# Reading a binder interface on a VOC domain, swap by swap

The target is a bacterial VOC domain-containing protein.

Target sequence: MNDAPPHSIAAILPCSDLDASTAFYEKLGLSVVSDYGSYRLLEDGKGWQLHLTNESQPTWPERDQNPFGLYLYTERVADLAGAVRDAILGPVKAPTHKPWGMYEFALSDPDETLVRVGWPSRLME

Starting binder, a 90-residue minibinder: GIEEKKEILNEVAKELMEVINELGTDDEKIKKAKEKLKEMVKNIKGMSESDLKKEKKRAIEILELLDFAAGTNKKLVVKLDEIDEKLKEL

The predicted pose of the binder on its target:
Amino acid sequence: MNDAPPHSIAAILPCSDLDASTAFYEKLGLSVVSDYGSYRLLEDGKGWQLHLTNESQPTWPERDQNPFGLYLYTERVADLAGAVRDAILGPVKAPTHKPWGMYEFALSDPDETLVRVGWPSRLME
Amino acid sequence: GIEEKKEILNEVAKELMEVINELGTDDEKIKKAKEKLKEMVKNIKGMSESDLKKEKKRAIEILELLDFAAGTNKKLVVKLDEIDEKLKEL
Repeated sequence: MNDAPPHSIAAILPCSDLDASTAFYEKLGLSVVSDYGSYRLLEDGKGWQLHLTNESQPTWPERDQNPFGLYLYTERVADLAGAVRDAILGPVKAPTHKPWGMYEFALSDPDETLVRVGWPSRLME
Repeated sequence: GIEEKKEILNEVAKELMEVINELGTDDEKIKKAKEKLKEMVKNIKGMSESDLKKEKKRAIEILELLDFAAGTNKKLVVKLDEIDEKLKEL
């Protein structure tokens, strides 16, 4: 029963500084579950899976043009916003209710990956 | 009052058009959204409170469309968040 891998997906993110990226994602509740030196597997234990790799570097013309983004779904969106408040993008340093029905915030990882964190507004208290 | 709400809607419409210009896309839905915003600006002077409520809803729909089109463009995501906050004042 418990030997099958989950039916899941993981993002593989290039990182210029593996320790900085690890620290960033640890603030969002992920933990290193495997460390191969230049490649780390991170999980939150509830479904988030992320791989960080230092084997490749971003090749975009400008650092702020990283084309990748992550959307992290969690009911702990407000707690996580508190942990990263100073890094939150935009005019409000907290989650806000968006017209598309999400209570969410956004931030930028150390390699300019857009990271959004949110939960359906109708499920917030 | 109503005149302040008209000023906010005008600013929102113009800022949404700026986002469209920066996207630089030929997408049909976005072209139509730009034309709707131009019409909104032209008609603001005569709007009632009921008109402003309807136009706020239209601006929100366009904002959502543009957020999807912005994708991972952090500059545009921030700009759209600023516009969203202005819409809440309307």

The structures here are models and the outcomes are computed from them, so every effect on binding described below is a prediction, not a measurement.

## Helices 3 and 4 on the target

The first candidate carried I60N/K74H/V77N/K88T, with N60 on the binder's helix 3 and the rest on helix 4. It came out far behind the starting design in the prediction. Originally, I60 sat against target P99, V77 lay on target R116, and K74 covered target L89, S108, E112 and L114 while bonding to the backbone of E112. K88 was only loosely near target T96 and H97. The new model was too uncertain to read contacts from. Putting polar asparagine in place of two nonpolar side chains may have contributed, but the swaps can't be separated. The starting design stayed the best so far.

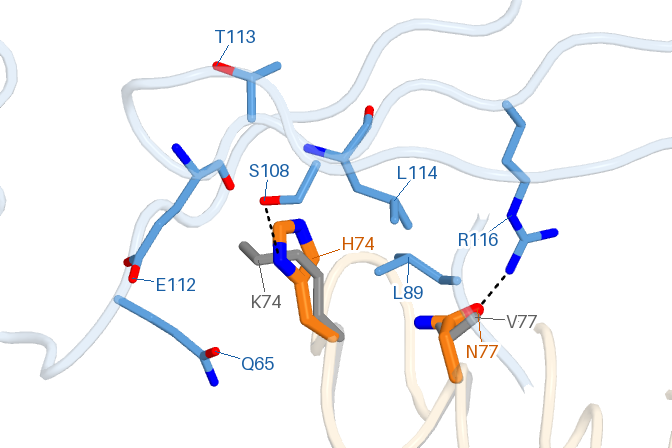
Close-up of K74H and V77N near target L89, S108, E112, L114 and R116, with the old side chains gray, the new ones orange and the target's residues blue. In every panel, a dashed line is a polar contact in that particular model; a bond that most other predictions lack is treated as absent in the text.

The next candidate, again built on the starting design, changed two neighbors on helix 3: L63Y/E64M. It was superior by the score. L63 had touched only target P99, and E64 only target W100; Y63 and M64 each reached both. Nearby, the binder's F68 now lay on W100, and D84 formed a salt bridge with target K98. A likely reason is that an aromatic and a long nonpolar side chain suit a surface made of proline and tryptophan better than a charged glutamate does. Both swaps were carried forward.

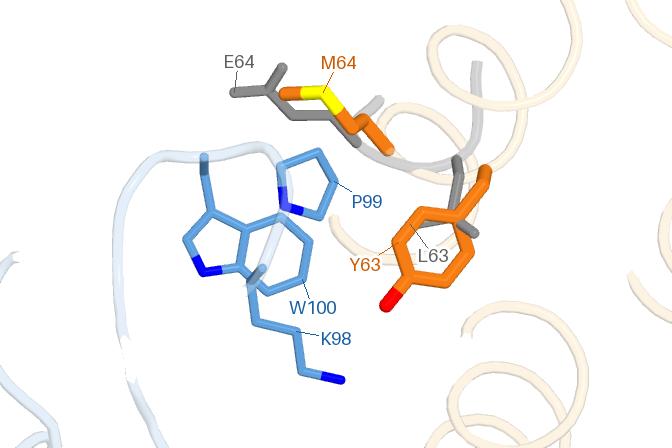
Close-up of L63Y and E64M beside target K98, P99 and W100.

On that new best design so far, D67G/K74A/D81S/E82L altered one helix 3 position and three on helix 4. Computed binding went down. D67 had paired with target R116 and lain on W100, while D81 had paired with target K98; G67 and S81 kept only loose proximity. A74 lost the bond to the backbone of E112 and most of the old packing. L82 still covered target P91, as E82 had. Losing two acidic groups that faced basic target residues probably hurt, though the trial doesn't weigh one swap against another. None was kept.

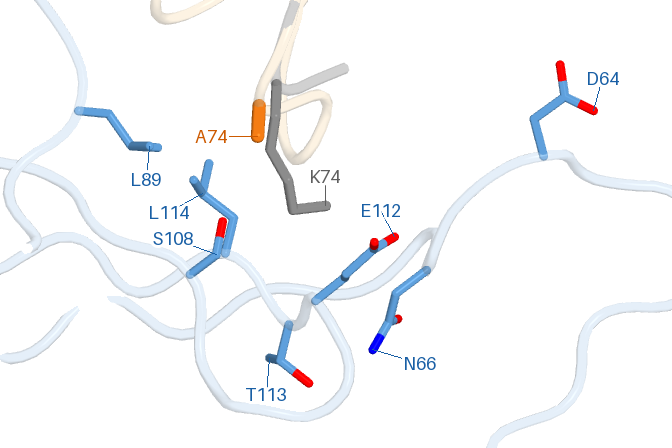
Close-up of K74A near target L89, S108, E112 and L114.

## The P99 and W100 patch

Y63T/E82I came next, one swap on helix 3 and one on helix 4. This candidate was inferior by the score to the best design so far. Y63 had packed on target P99 and W100, whereas T63 made no lasting contact with the target. I82 held on to P91 just as E82 had. The salt bridge between D84 and target K98 also disappeared. Threonine is small and has no aromatic ring, which may explain the empty space at W100. The best design kept Y63 and E82.

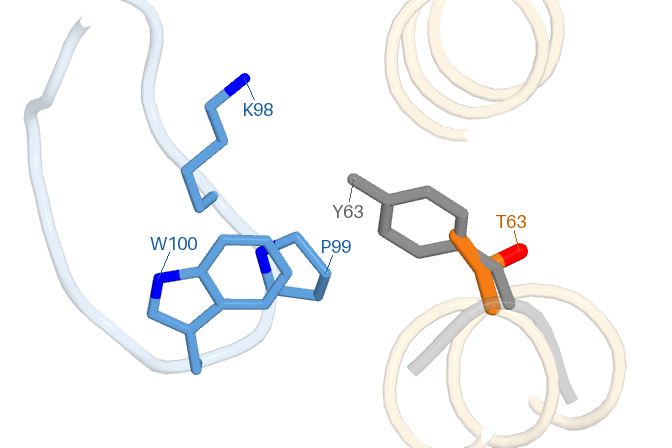
Close-up of Y63T beside target K98, P99 and W100.

The following candidate combined Y63F/D67K on helix 3 with K74L/E85T on helix 4. Its predicted affinity decreased by a large margin. F63 preserved the packing on target P99 and W100. K67 still touched W100, but its positive charge now sat close to target R116, where D67 had made a salt bridge. L74 kept E112 and L114 but lost S108 and the bond to the backbone of E112, and T85 no longer packed on target V92. The charge reversal at position 67 is a plausible source of trouble, in company with three other changes. The best design so far was unchanged.

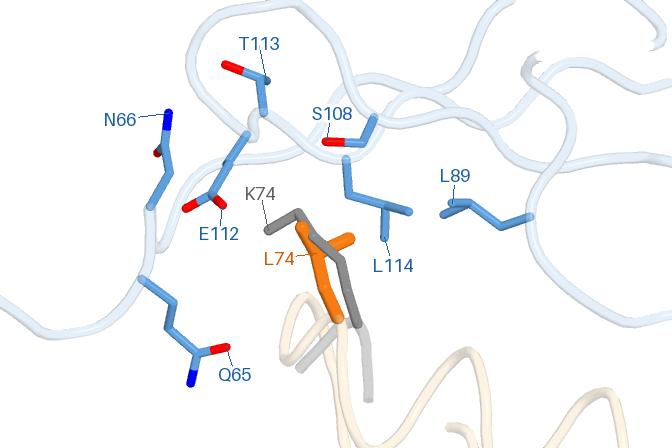
Close-up of K74L near target L89, S108, E112 and L114.

Two adjacent helix 3 residues were then exchanged, D67F/F68Y. The candidate came out behind the best design so far in the prediction. F67 packed on both target W100 and R116, but an uncharged ring can't replace the salt bridge D67 had made with R116. The binder's F68 had lain on W100, and Y68 made no steady contact at all. The lost charge pair is one reasonable explanation; the lost ring contact is another, and the pair of swaps doesn't tell them apart. D67 and F68 remained.

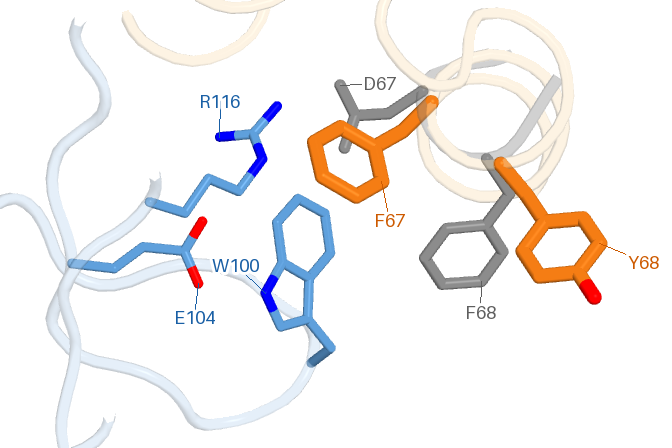
Close-up of D67F and F68Y near target W100, E104 and R116.

I60Q/F68I/E82K/K88R spread its changes over both helices. By the score it was far inferior to the best design so far. Q60 came only loosely near target P99, which I60 had packed against, and I68 lost the binder's contact with W100. K82 stayed on target P91. R88 gained packing on target T96, where K88 had been merely close by. That gain did not offset whatever else went wrong, and the weakened nonpolar contacts at P99 and W100 are the likeliest place to look. All four swaps were dropped.

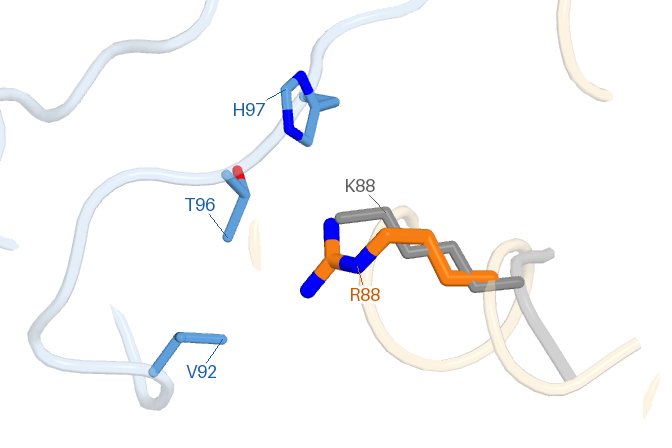
Close-up of K88R near target V92, T96 and H97.

## The far end of helix 4

E85S/K88I tested two positions near the end of the binder's helix 4. Computed binding was down against the best design so far. E85 had packed on target V92; S85 was too small to do more than come near P91 and V92. I88, by contrast, packed on target T96, which K88 had not. Shortening the side chain at position 85 may have cost more than the new contact at 88 returned, though this is only an inference. E85 and K88 stayed in place.

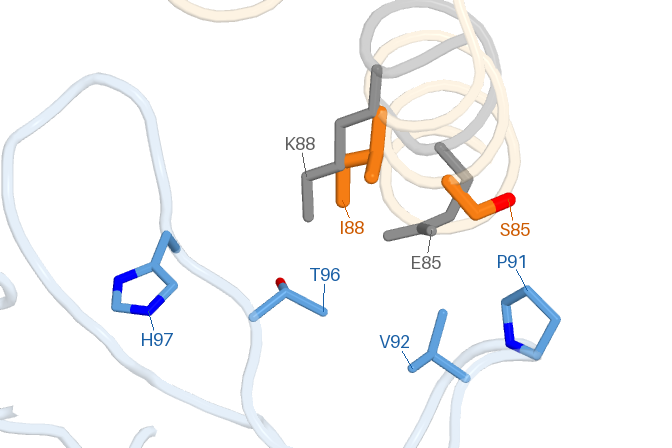
Close-up of E85S and K88I beside target P91, V92, T96 and H97.

With F68W/V78L, one swap enlarged a helix 3 aromatic and the other a helix 4 nonpolar residue. The candidate fell far behind in the prediction. Before, the binder's F68 lay on target W100 and V78 on target G90. Afterwards the binder's placement was not settled enough for either new residue's contacts to be trusted. Both side chains are bulkier than those they replaced, so crowding is possible, but there are no reliable contacts to show it. The best design so far kept F68 and V78.

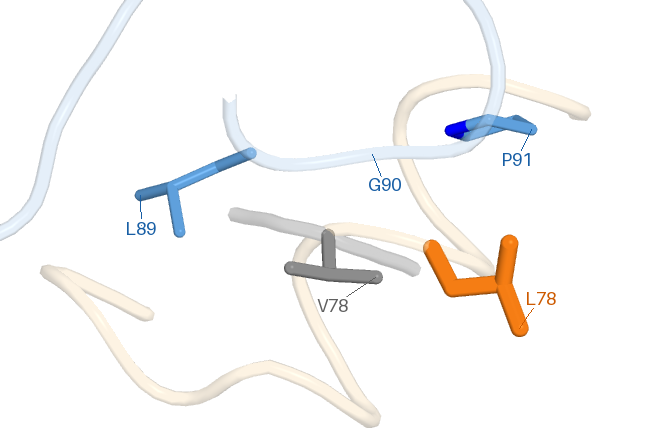
Close-up of V78L near target L89, G90 and P91.

## Positions 74 and 81 beside the strands

K14F/K74V paired a change on helix 1, away from the target, with one on helix 4. Predicted affinity was essentially level with the best design so far. Position 14 made no steady contact before or after. V74 gave up the lysine's bond to the backbone of E112 and its contact with that residue, but packed on target L89, S108 and L114. The binder's N73 and V77 also gained contacts, on target Q65 and L114. A compact nonpolar side chain may therefore serve here about as well as lysine. With no clear advantage, neither swap was adopted.

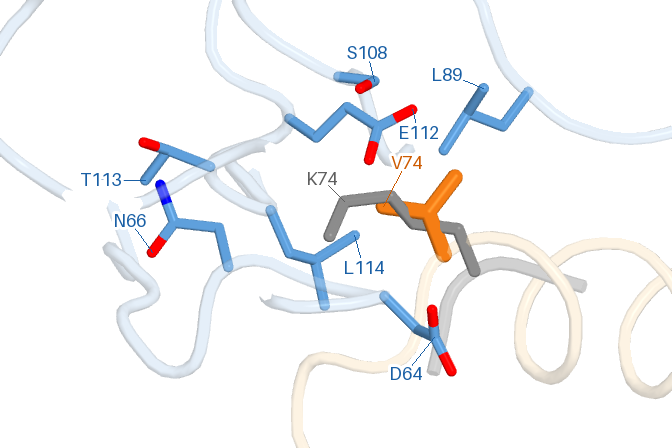
Close-up of K74V near target L89, S108, E112 and L114.

D81F/E82R changed two neighboring acidic residues on helix 4. The result was inferior by the score. D81 had made a salt bridge with target K98; F81 instead packed on K98 and target A106. R82 remained on P91, as E82 had been. Contacts from the binder's F68 to W100 and from V78 to G90 were lost too. An aromatic ring can lie over K98 but can't neutralize its charge, which is a plausible reason for the drop. The best design so far retained both acids.

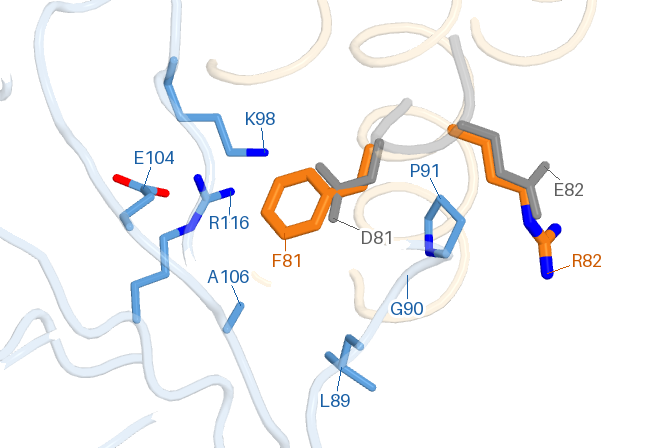
Close-up of D81F and E82R near target L89, G90, P91, K98 and A106.

M64L/K74V brought valine at 74 together with a change on helix 3. Computed binding went down sharply. V74 again packed on target L89, S108 and L114. L64 still touched W100 but lost P99, and both I60 and the binder's F68 lost their packing on this patch as well. Since K74V had come out level beside K14F, suspicion falls on the shorter side chain at 64, without proving it. M64 and K74 were both retained.

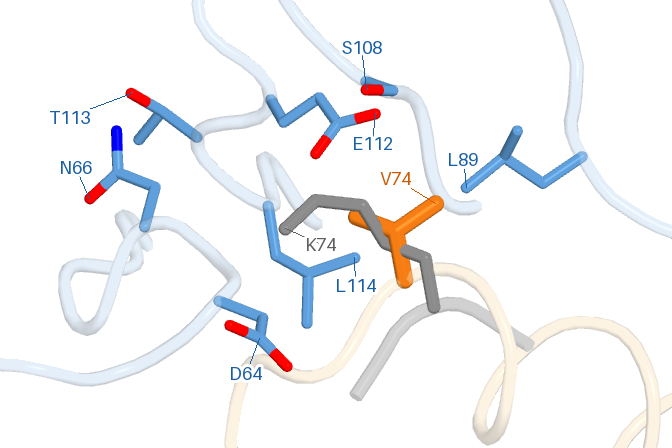
Close-up of K74V near target L89, S108, E112 and L114.

K74V/D81E changed two positions on helix 4. This candidate came out ahead of the best design so far. V74 packed on target S108 and L114, without the lysine's bond to the backbone of E112. E81 kept the salt bridge with K98 that D81 had made, and added packing on target L89 and G90. N73 gained a hydrogen bond to target Q65. Glutamate has the same charge as aspartate on a longer side chain, which may be how it did both jobs. The two swaps became part of the best design so far.

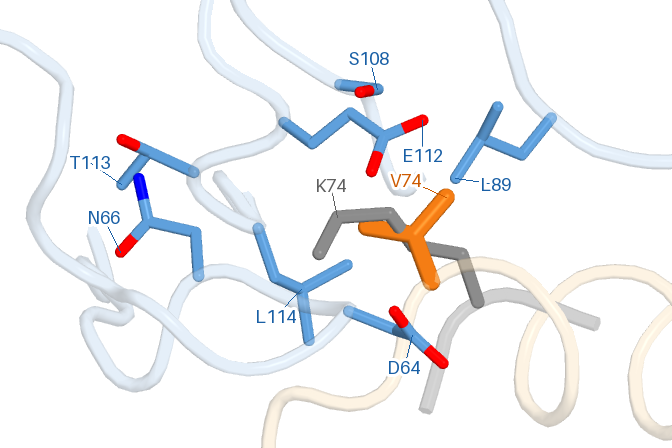
Close-up of K74V near target L89, S108, E112 and L114.

## The P91 and V92 loop

I44A/V78T/E85Y/E89Q touched helix 2 once and helix 4 three times. Its predicted affinity increased over the best design so far. Positions 44 and 89 had no steady target contact in either model. T78 came only loosely near target L89 and G90, where V78 had packed on L89. Y85 covered the same two residues as E85, target P91 and V92. An aromatic ring seems better matched to that nonpolar pair than a charged group, but the contact list barely changed and the gain can't be assigned to one swap. All four were carried forward.

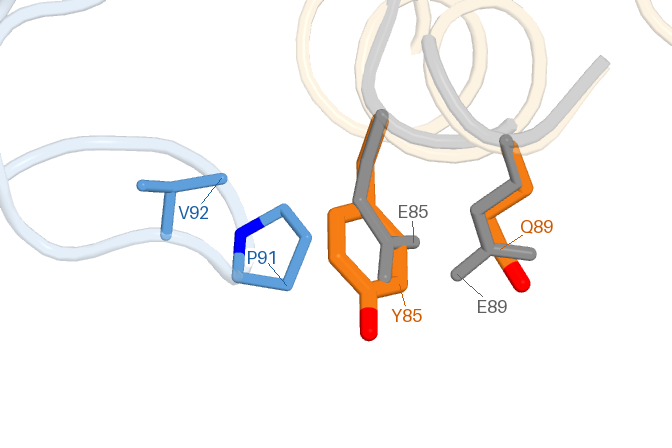
Close-up of E85Y and E89Q near target P91 and V92.

K14N/Y85F returned to helix 1 and to the new tyrosine on helix 4. The prediction put it about even with the best design so far. N14, like K14, stayed clear of the target. F85 packed on target P91 and V92 exactly as Y85 had. This suggests that the ring matters more here than the tyrosine's hydroxyl. The best design so far went on with K14 and Y85.

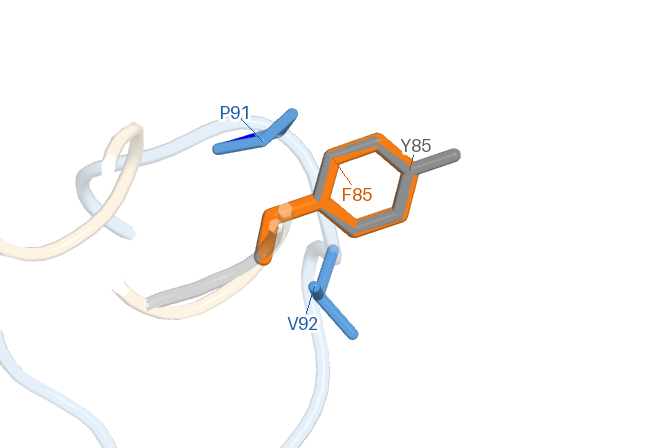
Close-up of Y85F near target P91 and V92.

## The T72 loop and the charge at K98

Y63F/T72W combined a helix 3 swap with one in the loop before helix 4. The candidate was inferior by the score. F63 still packed on target P99 and W100, but the hydrogen bond that Y63 had made to K98 was gone. W72 kept T72's bond to the backbone of P67 and its packing on target P67, F68 and G69, and added L114. More contact at 72 thus came with a worse result. The missing hydroxyl at 63 is a possible reason. Y63 and T72 were kept.

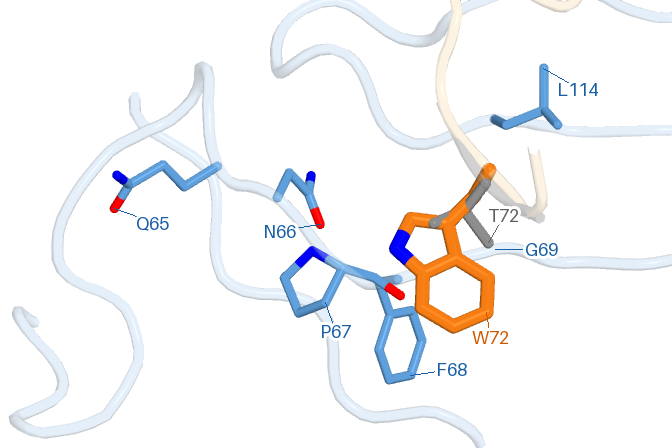
Close-up of T72W near target N66, P67, F68, G69 and L114.

Y63R/M64W on helix 3 was joined with E81F/Y85F on helix 4. Computed binding dropped far below that of the best design so far. R63 came only loosely near W100 and lost the bond to K98, while W64 kept P99 but not W100. F81 packed on target L89 and A106 without the salt bridge to K98. F85 held P91 and V92, as it had beside K14N. One likely factor is charge: two groups that had engaged the basic K98 were replaced, one of them by another basic residue. None of the four was adopted.

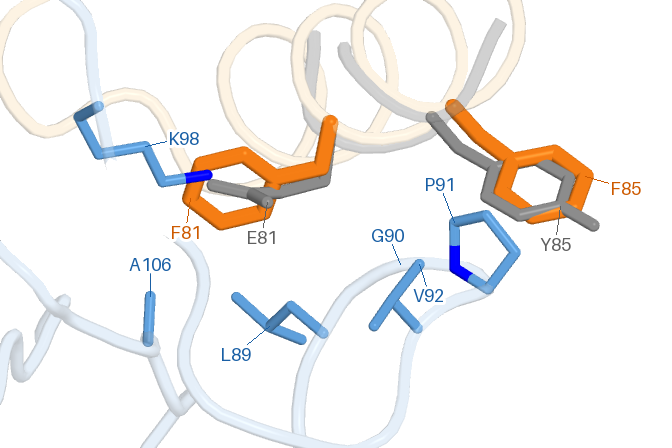
Close-up of E81F and Y85F near target L89, P91, V92, K98 and A106.

E81M/K88P changed two more helix 4 positions. The candidate came out behind in the prediction. M81 still packed on target L89 but could not form E81's salt bridge with K98. P88 lost the hydrogen bond that K88 had made to the backbone of H97, and Y63 lost its bond to K98. Methionine matches glutamate roughly in length but not in charge, so the missing charge is a reasonable suspect, alongside the loss at 88. The best design so far was left as it was.

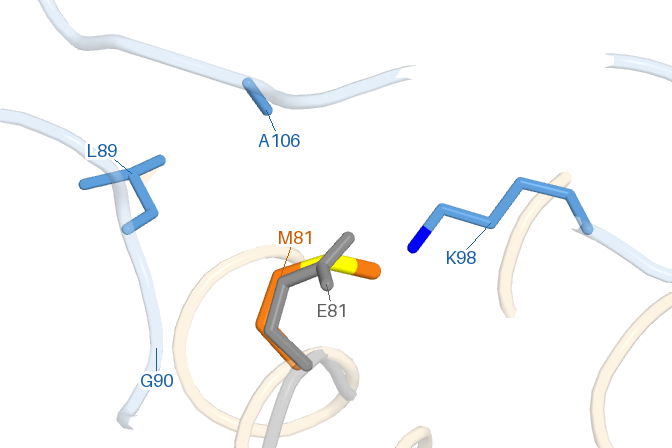
Close-up of E81M near target L89, G90, K98 and A106.

## The overall best design

The overall best was the candidate with I44A/V78T/E85Y/E89Q, built on the earlier L63Y/E64M and K74V/D81E. It came out far ahead of the starting design in the prediction, and its modelled interface is confident.

Final binder: GIEEKKEILNEVAKELMEVINELGTDDEKIKKAKEKLKEMVKNAKGMSESDLKKEKKRAIEIYMLLDFAAGTNVKLVTKLEEIDYKLKQL

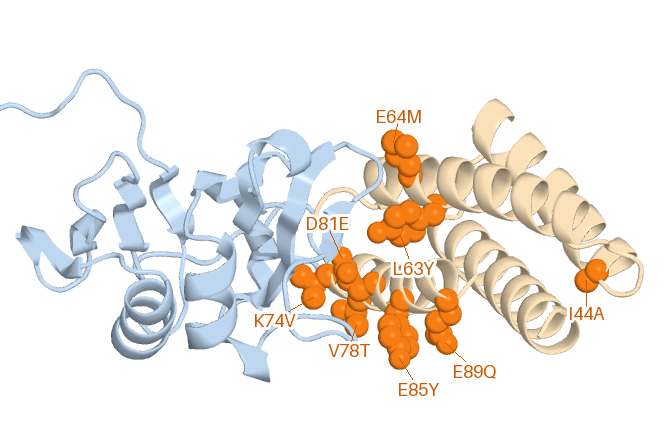
The whole final complex, with the target pale blue, the binder pale orange and the side chains that differ from the start shown as orange spheres.

## What this target wants from a binder

The predictions favor a nonpolar, partly aromatic surface on helix 3, facing target P99 and W100. Position 63 suits tyrosine, which packs on both and can bond to K98; phenylalanine kept the packing but appeared only in candidates that fell behind. Methionine at 64 did better than the alternatives, though leucine and tryptophan were each tried alongside other swaps. Isoleucine at 60 and phenylalanine at 68 are best left alone, since every candidate that changed them lost ground.

Charge should be placed with care. An acidic residue at 67 answers target R116, and one at 81 answers K98. Glycine, lysine and phenylalanine at 67, and serine, phenylalanine and methionine at 81, all came in candidates that ranked lower. Glutamate at 81 also packs on L89, but its advantage over aspartate was seen only together with K74V.

On the rest of helix 4, position 74 favors valine against S108 and L114; histidine, alanine and leucine there all belonged to losing combinations. Position 85 wants an aromatic ring on P91 and V92, with tyrosine and phenylalanine nearly interchangeable, and small residues best avoided. Lysine at 88 is the safest choice, as no replacement accompanied a gain. In the loop, T72 already bonds to the backbone of P67, and a larger side chain brought no visible benefit.

Some questions stay open. Position 82 touched P91 whatever it carried, so its preference is unclear, and the contributions of positions 44, 78 and 89 were never separated from that of Y85.